Tuning a minibinder against a Verticillium longisporum cupin protein

The target is a cupin type-2 domain-containing protein from Verticillium longisporum, possibly a single domain of it: MPLRGPVSVTAYKKSTAEIVQIGPMTGYIYEDGSHTDTRVGCATLEIPPGVKGPPMHWHRFHDELFFIVKGTVRFSTPEGDTDLQAGELMVVPPRAVHTFSNPSETEGAEFYMTATPGYYIDYFRMLGKITADRAKLTTAETEHLMALFGTYPPEVESEP

The starting design is a 63-residue minibinder: MTKKEQKRARLEEIKRYAPKAKELAKKSPGFKEMLDLFVERFGLYIGKDDKEILEELKKLFKD

This is the structural model for those sequences.
Amino acid sequence: MPLRGPVSVTAYKKSTAEIVQIGPMTGYIYEDGSHTDTRVGCATLEIPPGVKGPPMHWHRFHDELFFIVKGTVRFSTPEGDTDLQAGELMVVPPRAVHTFSNPSETEGAEFYMTATPGYYIDYFRMLGKITADRAKLTTAETEHLMALFGTYPPEVESEP
Amino acid sequence: MTKKEQKRARLEEIKRYAPKAKELAKKSPGFKEMLDLFVERFGLYIGKDDKEILEELKKLFKD
């Protein structure tokens, strides 16, 4: 199939990156798919000391790669916890139940993540907009947003 | 499963959630704004190689 979209390189710098605040965590959106014909998106997320990420969840349709940039990020699955340091990477394929947290009470952490395909980056924007607009979403509304992005709690079983 | 079949499966799953999502959007301006963003941005992905799927997605959330 012919490629669509630009054939030029694009540079991103943290100083001018789009910032999304998701509760106590700060996200920096670099590529949302607009320069990759929707094939990949990427962002970083800063996790303050002691902050826990989302509840455990899984994705039906996309892969995520998490490369640790700073500090320690704890990845939790039903099988247990794995702590990764700067320079280490976690691969989360579709249907893998996971979450993350910063286990350090004193040091910040940061990961770089990619999502393939890149539409999941827009979920970060939605979370940031909810926080910025002070919107109060019920648990049910939040679960519906998650489902629109193919993201489910462990209680929802994947279909064949 | 081919990429086209995977995109079709994704659309069929969204169809199951669309009625409730539209109901919530009527009652919550914040949810409505996010639903509109979803339709626009995800549409670029899901309909990239299949305009029929894109039109189905757009019709699904039309008022």
């Amino acid at each position: 199939m012919p490629l669509r979209g630009p054939v030029s390189v694009t540079a991103y710098k943290k100083s001018t990156a789009e910032i999304v605040q998701i509760g106590p965590m700060t996200g920096y959106i670099y590529e949302d798919g607009s320069h990759t014909d929707t094939r990949v998106g990427c962002a970083t997320l800063e996790i303050p000391p002691g902050v826990k990420g989302p509840p455990m969840h899984w994705h039906r349709f996309h892969d995520e790669l998490f490369f640790i940039v700073k500090g320690t990020v704890r990845f939790s699955t039903p099988e247990g916890d794995t702590d990764l340091q700067a320079g280490e990477l976690m691969v989360v394929p579709p249907r893998a139940v996971h979450t993350f947290s910063n286990p350090s009470e004193t040091e910040g952490a940061e990961f770089y993540m990619t999502a393939t395909p890149g539409y999941y980056i827009d979920y970060f924007r939605m979370l940031g907009k909810i926080t910025a607009d002070r919107a109060k979403l019920t648990t049910a509304e939040t679960e519906h947003l998650m489902a629109l992005f193919g993201t489910y709690p462990p209680e929802v079983e994947s279909e064949p | 499963m081919t990429k086209k079949e995977q995109k079709r499966a994704r659309l069929e799953e969204i169809k199951r959630y669309a009625p409730k999502a539209k109901e919530l959007a009527k009652k919550s301006p914040g949810f409505k704004e996010m639903l509109d963003l979803f339709v626009e941005r995800f549409g670029l992905y899901i309909g990239k190689d299949d305009k029929e799927i894109l039109e189905e997605l757009k019709k699904l959330f039309k008022d």

The site is largely helical. Target M126, L145, L148 and F149 offer nonpolar surface, alongside the rings of F61, Y119, H144 and Y152 and charged residues such as D32, R60, D122 and E141. The binder lays two helices across it.

All structures and effects on binding described here come from computation, not experiment. Each variant is built on, and compared with, the best design so far, called the incumbent. Substituted positions belong to the binder, and the residues they contact belong to the target.

The first variant combines E to K at position 13 with E to W at 33. E13 forms a salt bridge with target R60 and a hydrogen bond with Y152, while E33 pairs with K129. Predicted binding is reduced, and no reliable pose emerges. Losing two salt bridges and placing a positive charge near R60 could both contribute.

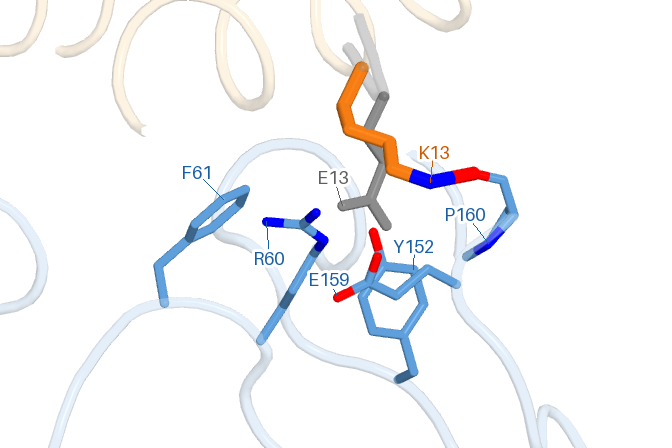
E to K at position 13 with target R60, F61 and Y152; the old side chain is gray, the new one orange and the target's residues blue. In every panel, a dashed line is a polar contact in that particular model; the discussion ignores those that don't recur across predictions.

Next comes K to L at position 20, where the lysine lies against target H144. Predicted binding is essentially unchanged, so the starting design stays. Leucine makes the same contact, suggesting that the charge matters little here.

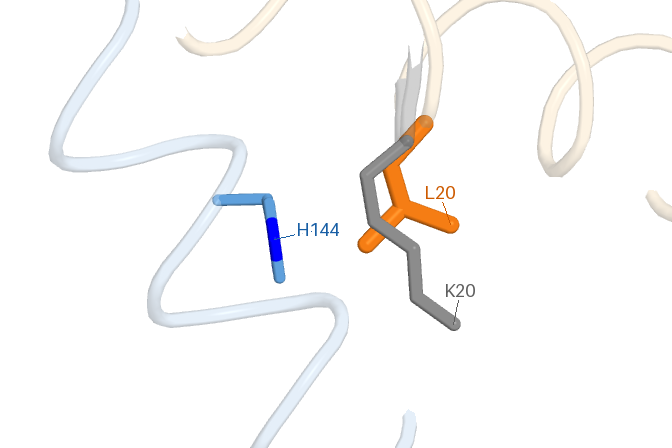
K to L at position 20, beside target H144.

Y to R at position 45 replaces a ring resting on target T38, P117 and Y119. This variant is a better predicted binder and becomes the incumbent. Arginine keeps the Y119 contact, forms a salt bridge with D122 and hydrogen-bonds to the D32 backbone. These polar links apparently outweigh the nearby positive charge of target R125.

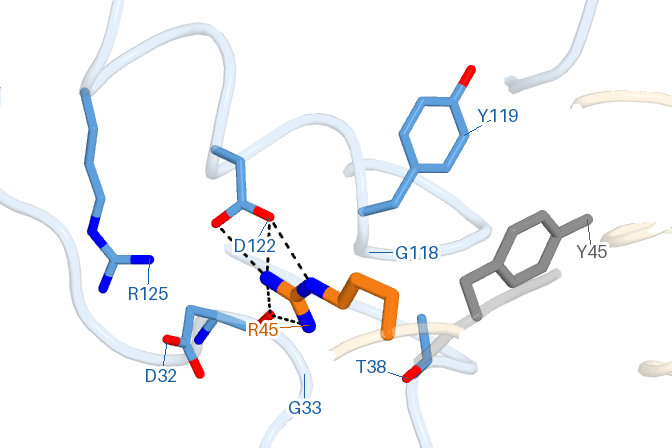
Y to R at position 45, with target D32, Y119, D122 and R125.

Three substitutions follow together: R to M at position 16, K to M at 20 and L to Y at 37. R16 sits near the like-charged target R60, K20 touches H144, and L37 meets M126 and K129. Predicted binding drops sharply. Without a trustworthy pose, the cause cannot be traced.

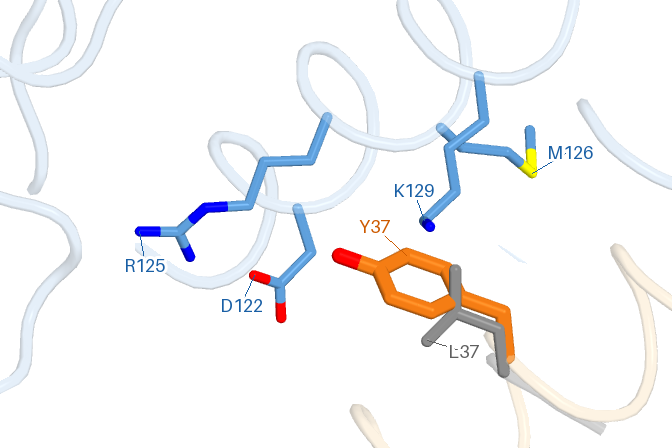
L to Y at position 37, with target D122, R125, M126 and K129.

K to Y at position 20 again changes the neighbor of target H144. The result is a poorer predicted binder with an uncertain pose. Since leucine is tolerated, the bulky ring is a likelier problem than the lost charge.

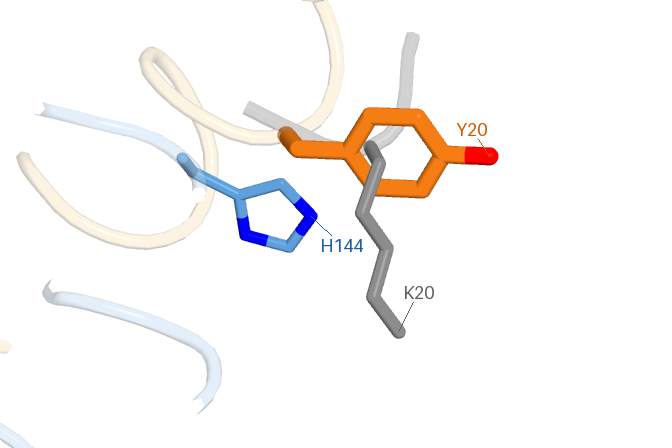
K to Y at position 20, beside target H144.

Another variant joins R to K at position 16, F to L at 31 and R to V at 41. R16 is near target R60, F31 contacts E141, H144 and L145, and R41 pairs with D122. Predicted binding is reduced, with no dependable pose. Valine cannot make the salt bridge and leucine offers less surface, but their effects are not separable.

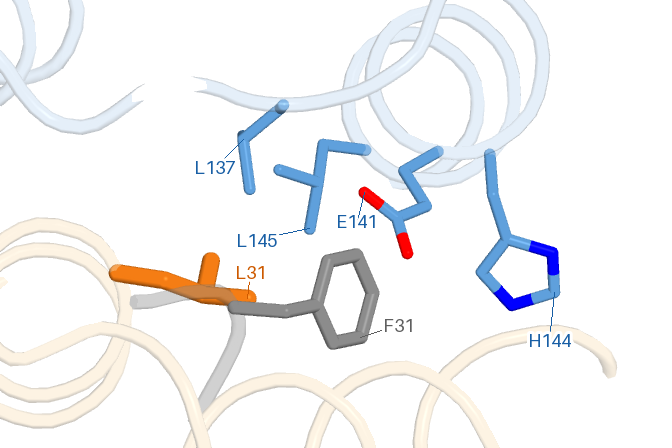
F to L at position 31, with target L137, E141, H144 and L145.

Y to H at position 17 comes with L to F at 24 and S to N at 28. Y17 touches target H144, A147 and Y152, L24 touches E141 and H144, and S28 hydrogen-bonds to E141. Predicted binding improves, and all three are carried forward. H17 adds a hydrogen bond to Y152, F24 reaches A140, and N28 lies against E141 while keeping its bond. Any of these gains could be responsible.

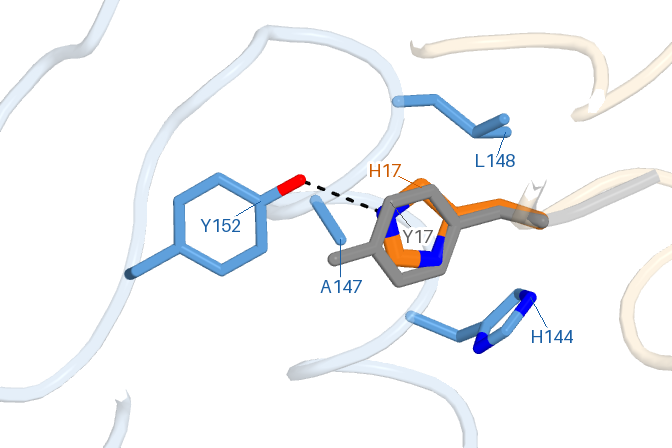
Y to H at position 17, with target H144, A147, L148 and Y152.

The next set is K to F at position 20, N to P at 28 and R to L at 45. The old residues contact target H144, E141 and the D32/D122 pair, respectively. This is a much poorer predicted binder, and its placement is unreliable. It plausibly suffers from both lost polar links and another ring at position 20.

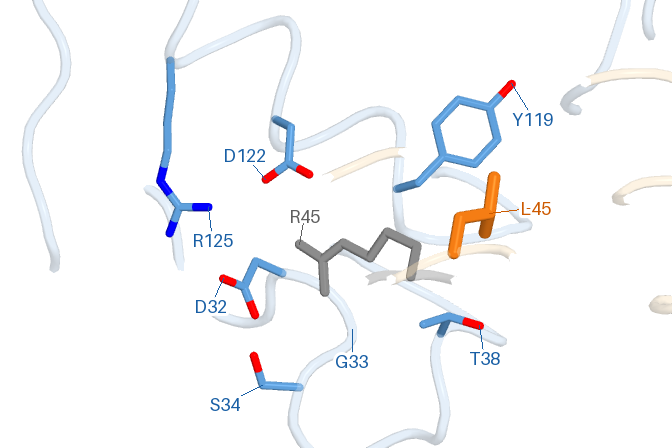
R to L at position 45, with the variant laid onto the earlier design's pose near target D32, Y119 and D122.

Q to F at position 6 changes a residue with no consistent target contact. Predicted binding is improved, giving a new incumbent. The phenylalanine settles against target F61, P117 and Y119, probably extending the interface over nonpolar surface that glutamine leaves unused.

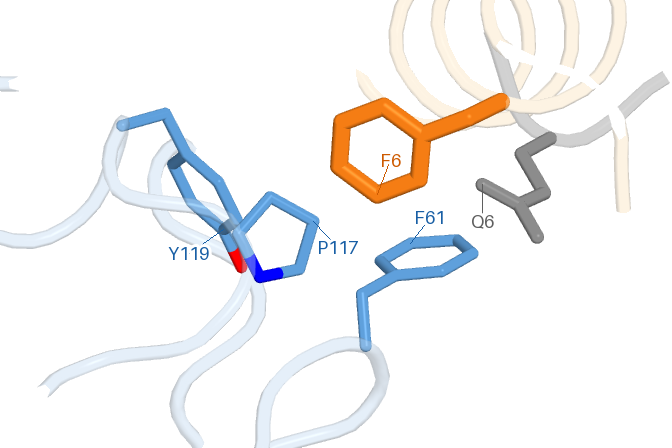
Q to F at position 6, with target F61, P117 and Y119.

R to M at position 10 is paired with N to S at 28. R10 touches target F61, Y119 and F149 and hydrogen-bonds to the L148 backbone; N28 bonds to and lies against E141. Predicted binding falls. Methionine keeps the ring contacts but loses the hydrogen bond, whereas serine keeps its bond but loses the packing. Either loss might matter.

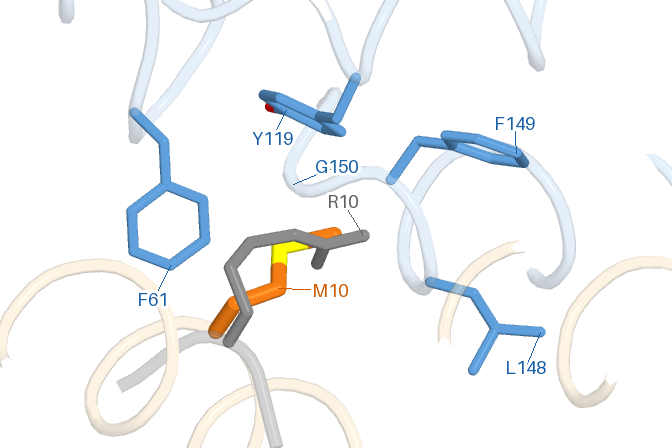
R to M at position 10, with target F61, Y119, L148 and F149.

M to L at position 34 alters a side chain among target M126, K129 and L145. Predicted binding holds about level, and the incumbent stays. Leucine retains these neighbors and adds L137, so either nonpolar side chain seems adequate.

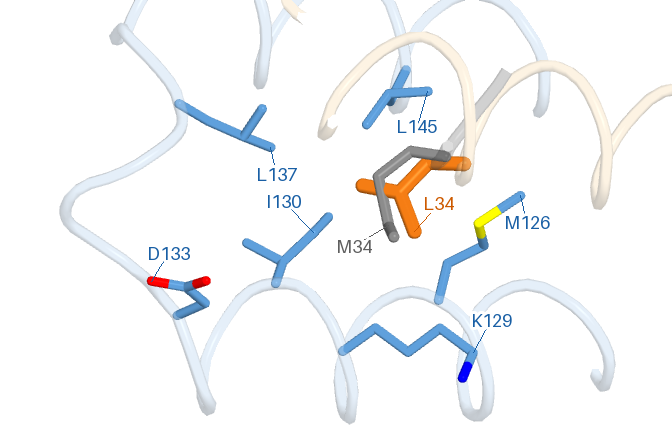
M to L at position 34, with target M126, K129, L137 and L145.

F to Q at position 31 accompanies R to K at 41. F31 contacts target L137, E141, H144 and L145, and R41 forms salt bridges with D32 and D122. Predicted binding is greatly reduced. Glutamine loses L137 and H144, and lysine makes neither salt bridge, although it remains near R125. Positive charge alone evidently does not preserve arginine's contacts, though either substitution could drive the decline.

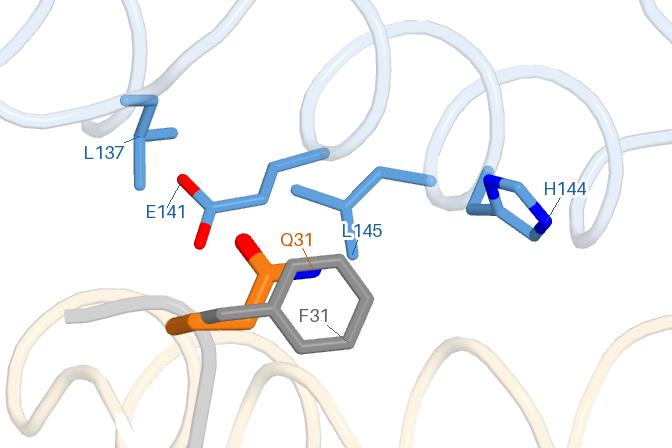
F to Q at position 31, with target L137, E141, H144 and L145.

A to I at position 21 is tested with G to L at 30. A21 makes a backbone hydrogen bond to target H144, and G30 only grazes A135 and L137. The variant is a far better predicted binder and takes over as incumbent. I21 contacts H144 and L148, L30 meets D133, K136 and L137, and binder I14 now reaches L148. Filling space beside two small residues probably outweighs the lost backbone bonds to H144.

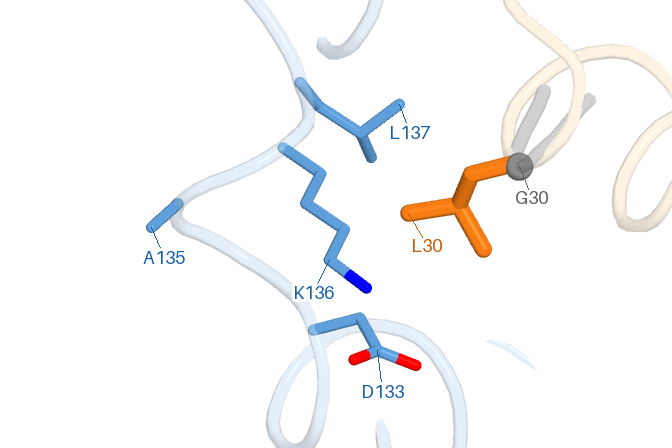
G to L at position 30, with target D133, A135, K136 and L137.

E to L at position 13 is combined with F to L at 31. E13 bonds to target R60 and Y152, while F31 rests on E141, H144 and L145. Predicted binding is reduced. L13 keeps only F61, L31 loses H144, and binder R10 and H17 lose their hydrogen bonds, suggesting that the polar contacts support one another.

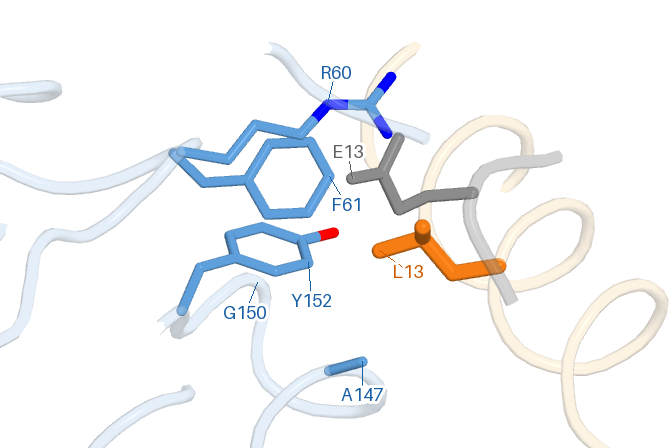
E to L at position 13, with target R60, F61 and Y152.

F to L at position 24 and L to G at 30 restore two starting residues. F24 covers target A140, E141 and H144, and L30 meets D133, K136 and L137. The outcome is a poorer predicted binder. L24 misses A140, glycine makes only glancing contact, and binder I21 loses H144. At least one of the larger side chains appears to contribute.

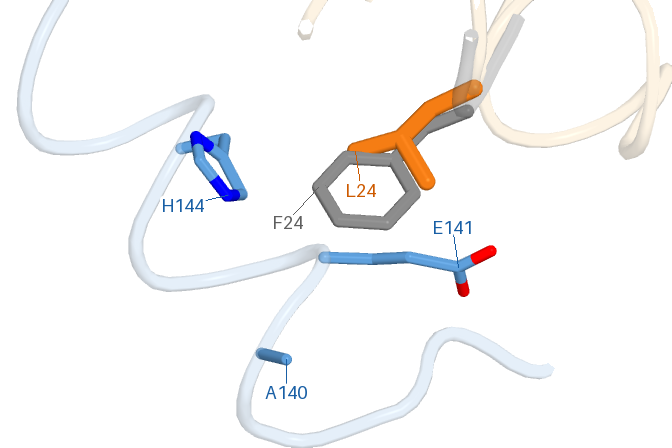
F to L at position 24, with target A140, E141 and H144.

Next are F to L at position 6, H to Y at 17 and F to M at 38. F6 contacts target F61, P117 and Y119, H17 bonds to Y152, and F38 lies on L148 and F149. Predicted binding falls steeply, leaving no credible pose. Removing two phenylalanines from nonpolar patches is one possible cause.

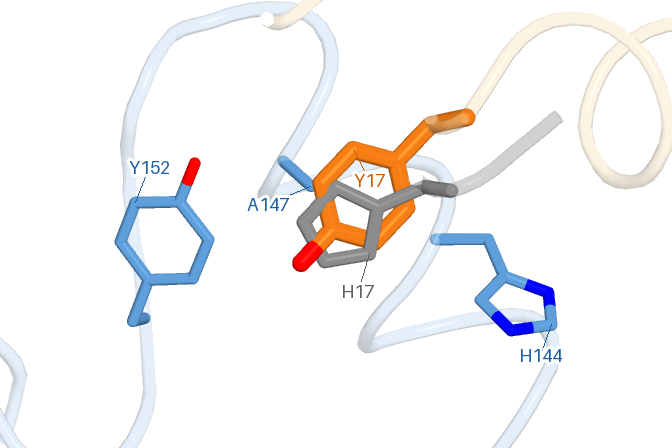
H to Y at position 17, with target H144, A147 and Y152.

F to I at position 6 changes only the ring against target F61, P117 and Y119. Predicted binding is reduced. Isoleucine reaches just P117, and binder R41 loses both salt bridges. This patch seems to need an aromatic ring's breadth as well as its nonpolar character.

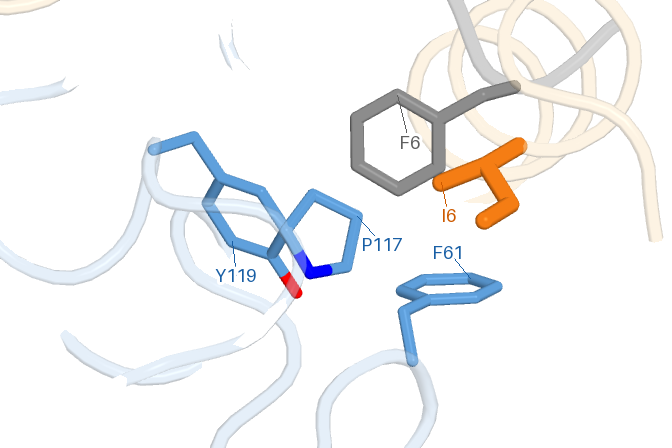
F to I at position 6, with target F61, P117 and Y119.

R to D at position 10 comes with L to F at 37. R10 touches target F61 and Y119 and bonds to the L148 backbone, while L37 touches K129. This is a poorer predicted binder. F37 adds D122, R125 and M126, but D10 scarcely reaches F61, and binder R45 loses its bonds to D32 and D122. Those losses presumably outweigh the added packing.

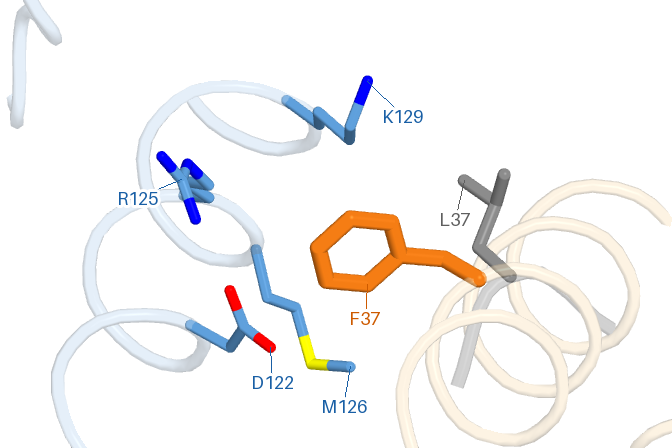
L to F at position 37, with target D122, R125, M126 and K129.

Another variant brings together E to Q at position 13, F to Y at 24 and N to Y at 28. E13 pairs with target R60, F24 covers A140, E141 and H144, and N28 hydrogen-bonds to E141 and the K136 backbone. Predicted binding is strongly reduced. Q13 keeps the Y152 bond and gains one to the A147 backbone, but loses the salt bridge. Y24 retains its neighbors, while Y28 loses both hydrogen bonds. The missing polar links are likely, though unseparated, causes.

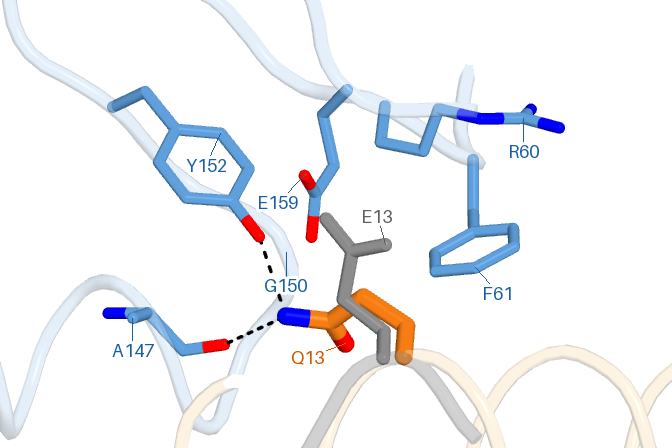
E to Q at position 13, with target R60, F61, A147 and Y152.

The best design is the incumbent formed by adding I21 and L30, which also carries F6, H17, F24, N28 and R45. It is a far better predicted binder than the start, with a confidently modelled interface: MTKKEFKRARLEEIKRHAPKIKEFAKKNPLFKEMLDLFVERFGLRIGKDDKEILEELKKLFKD

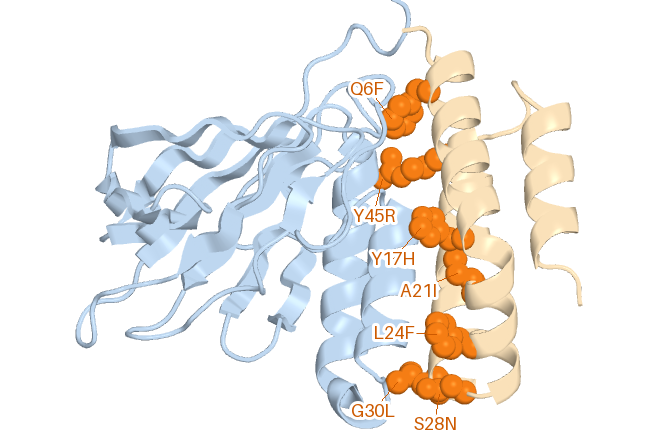
The final complex, with the target pale blue, the binder pale orange and side chains that differ from the start as orange spheres.

The predictions favor broad nonpolar contact held in place by specific polar links. The clearest preferences, from single substitutions, are phenylalanine at binder position 6, against target F61, P117 and Y119, and arginine at 45, toward D32 and D122. Evidence from combined substitutions favors binder I21, F24, L30, F31 and F38 over the target surface from D133 to F149. It also supports keeping binder R10 for the L148 backbone, E13 for R60, H17 for Y152, N28 for E141 and R41 for the two aspartates.

Position 34 accepts methionine or leucine, and position 20 lysine or leucine. The predictions disfavor aromatic rings at 20, shrinking the phenylalanines at 6 and 31, and giving up the salt bridges to target R60 and D122.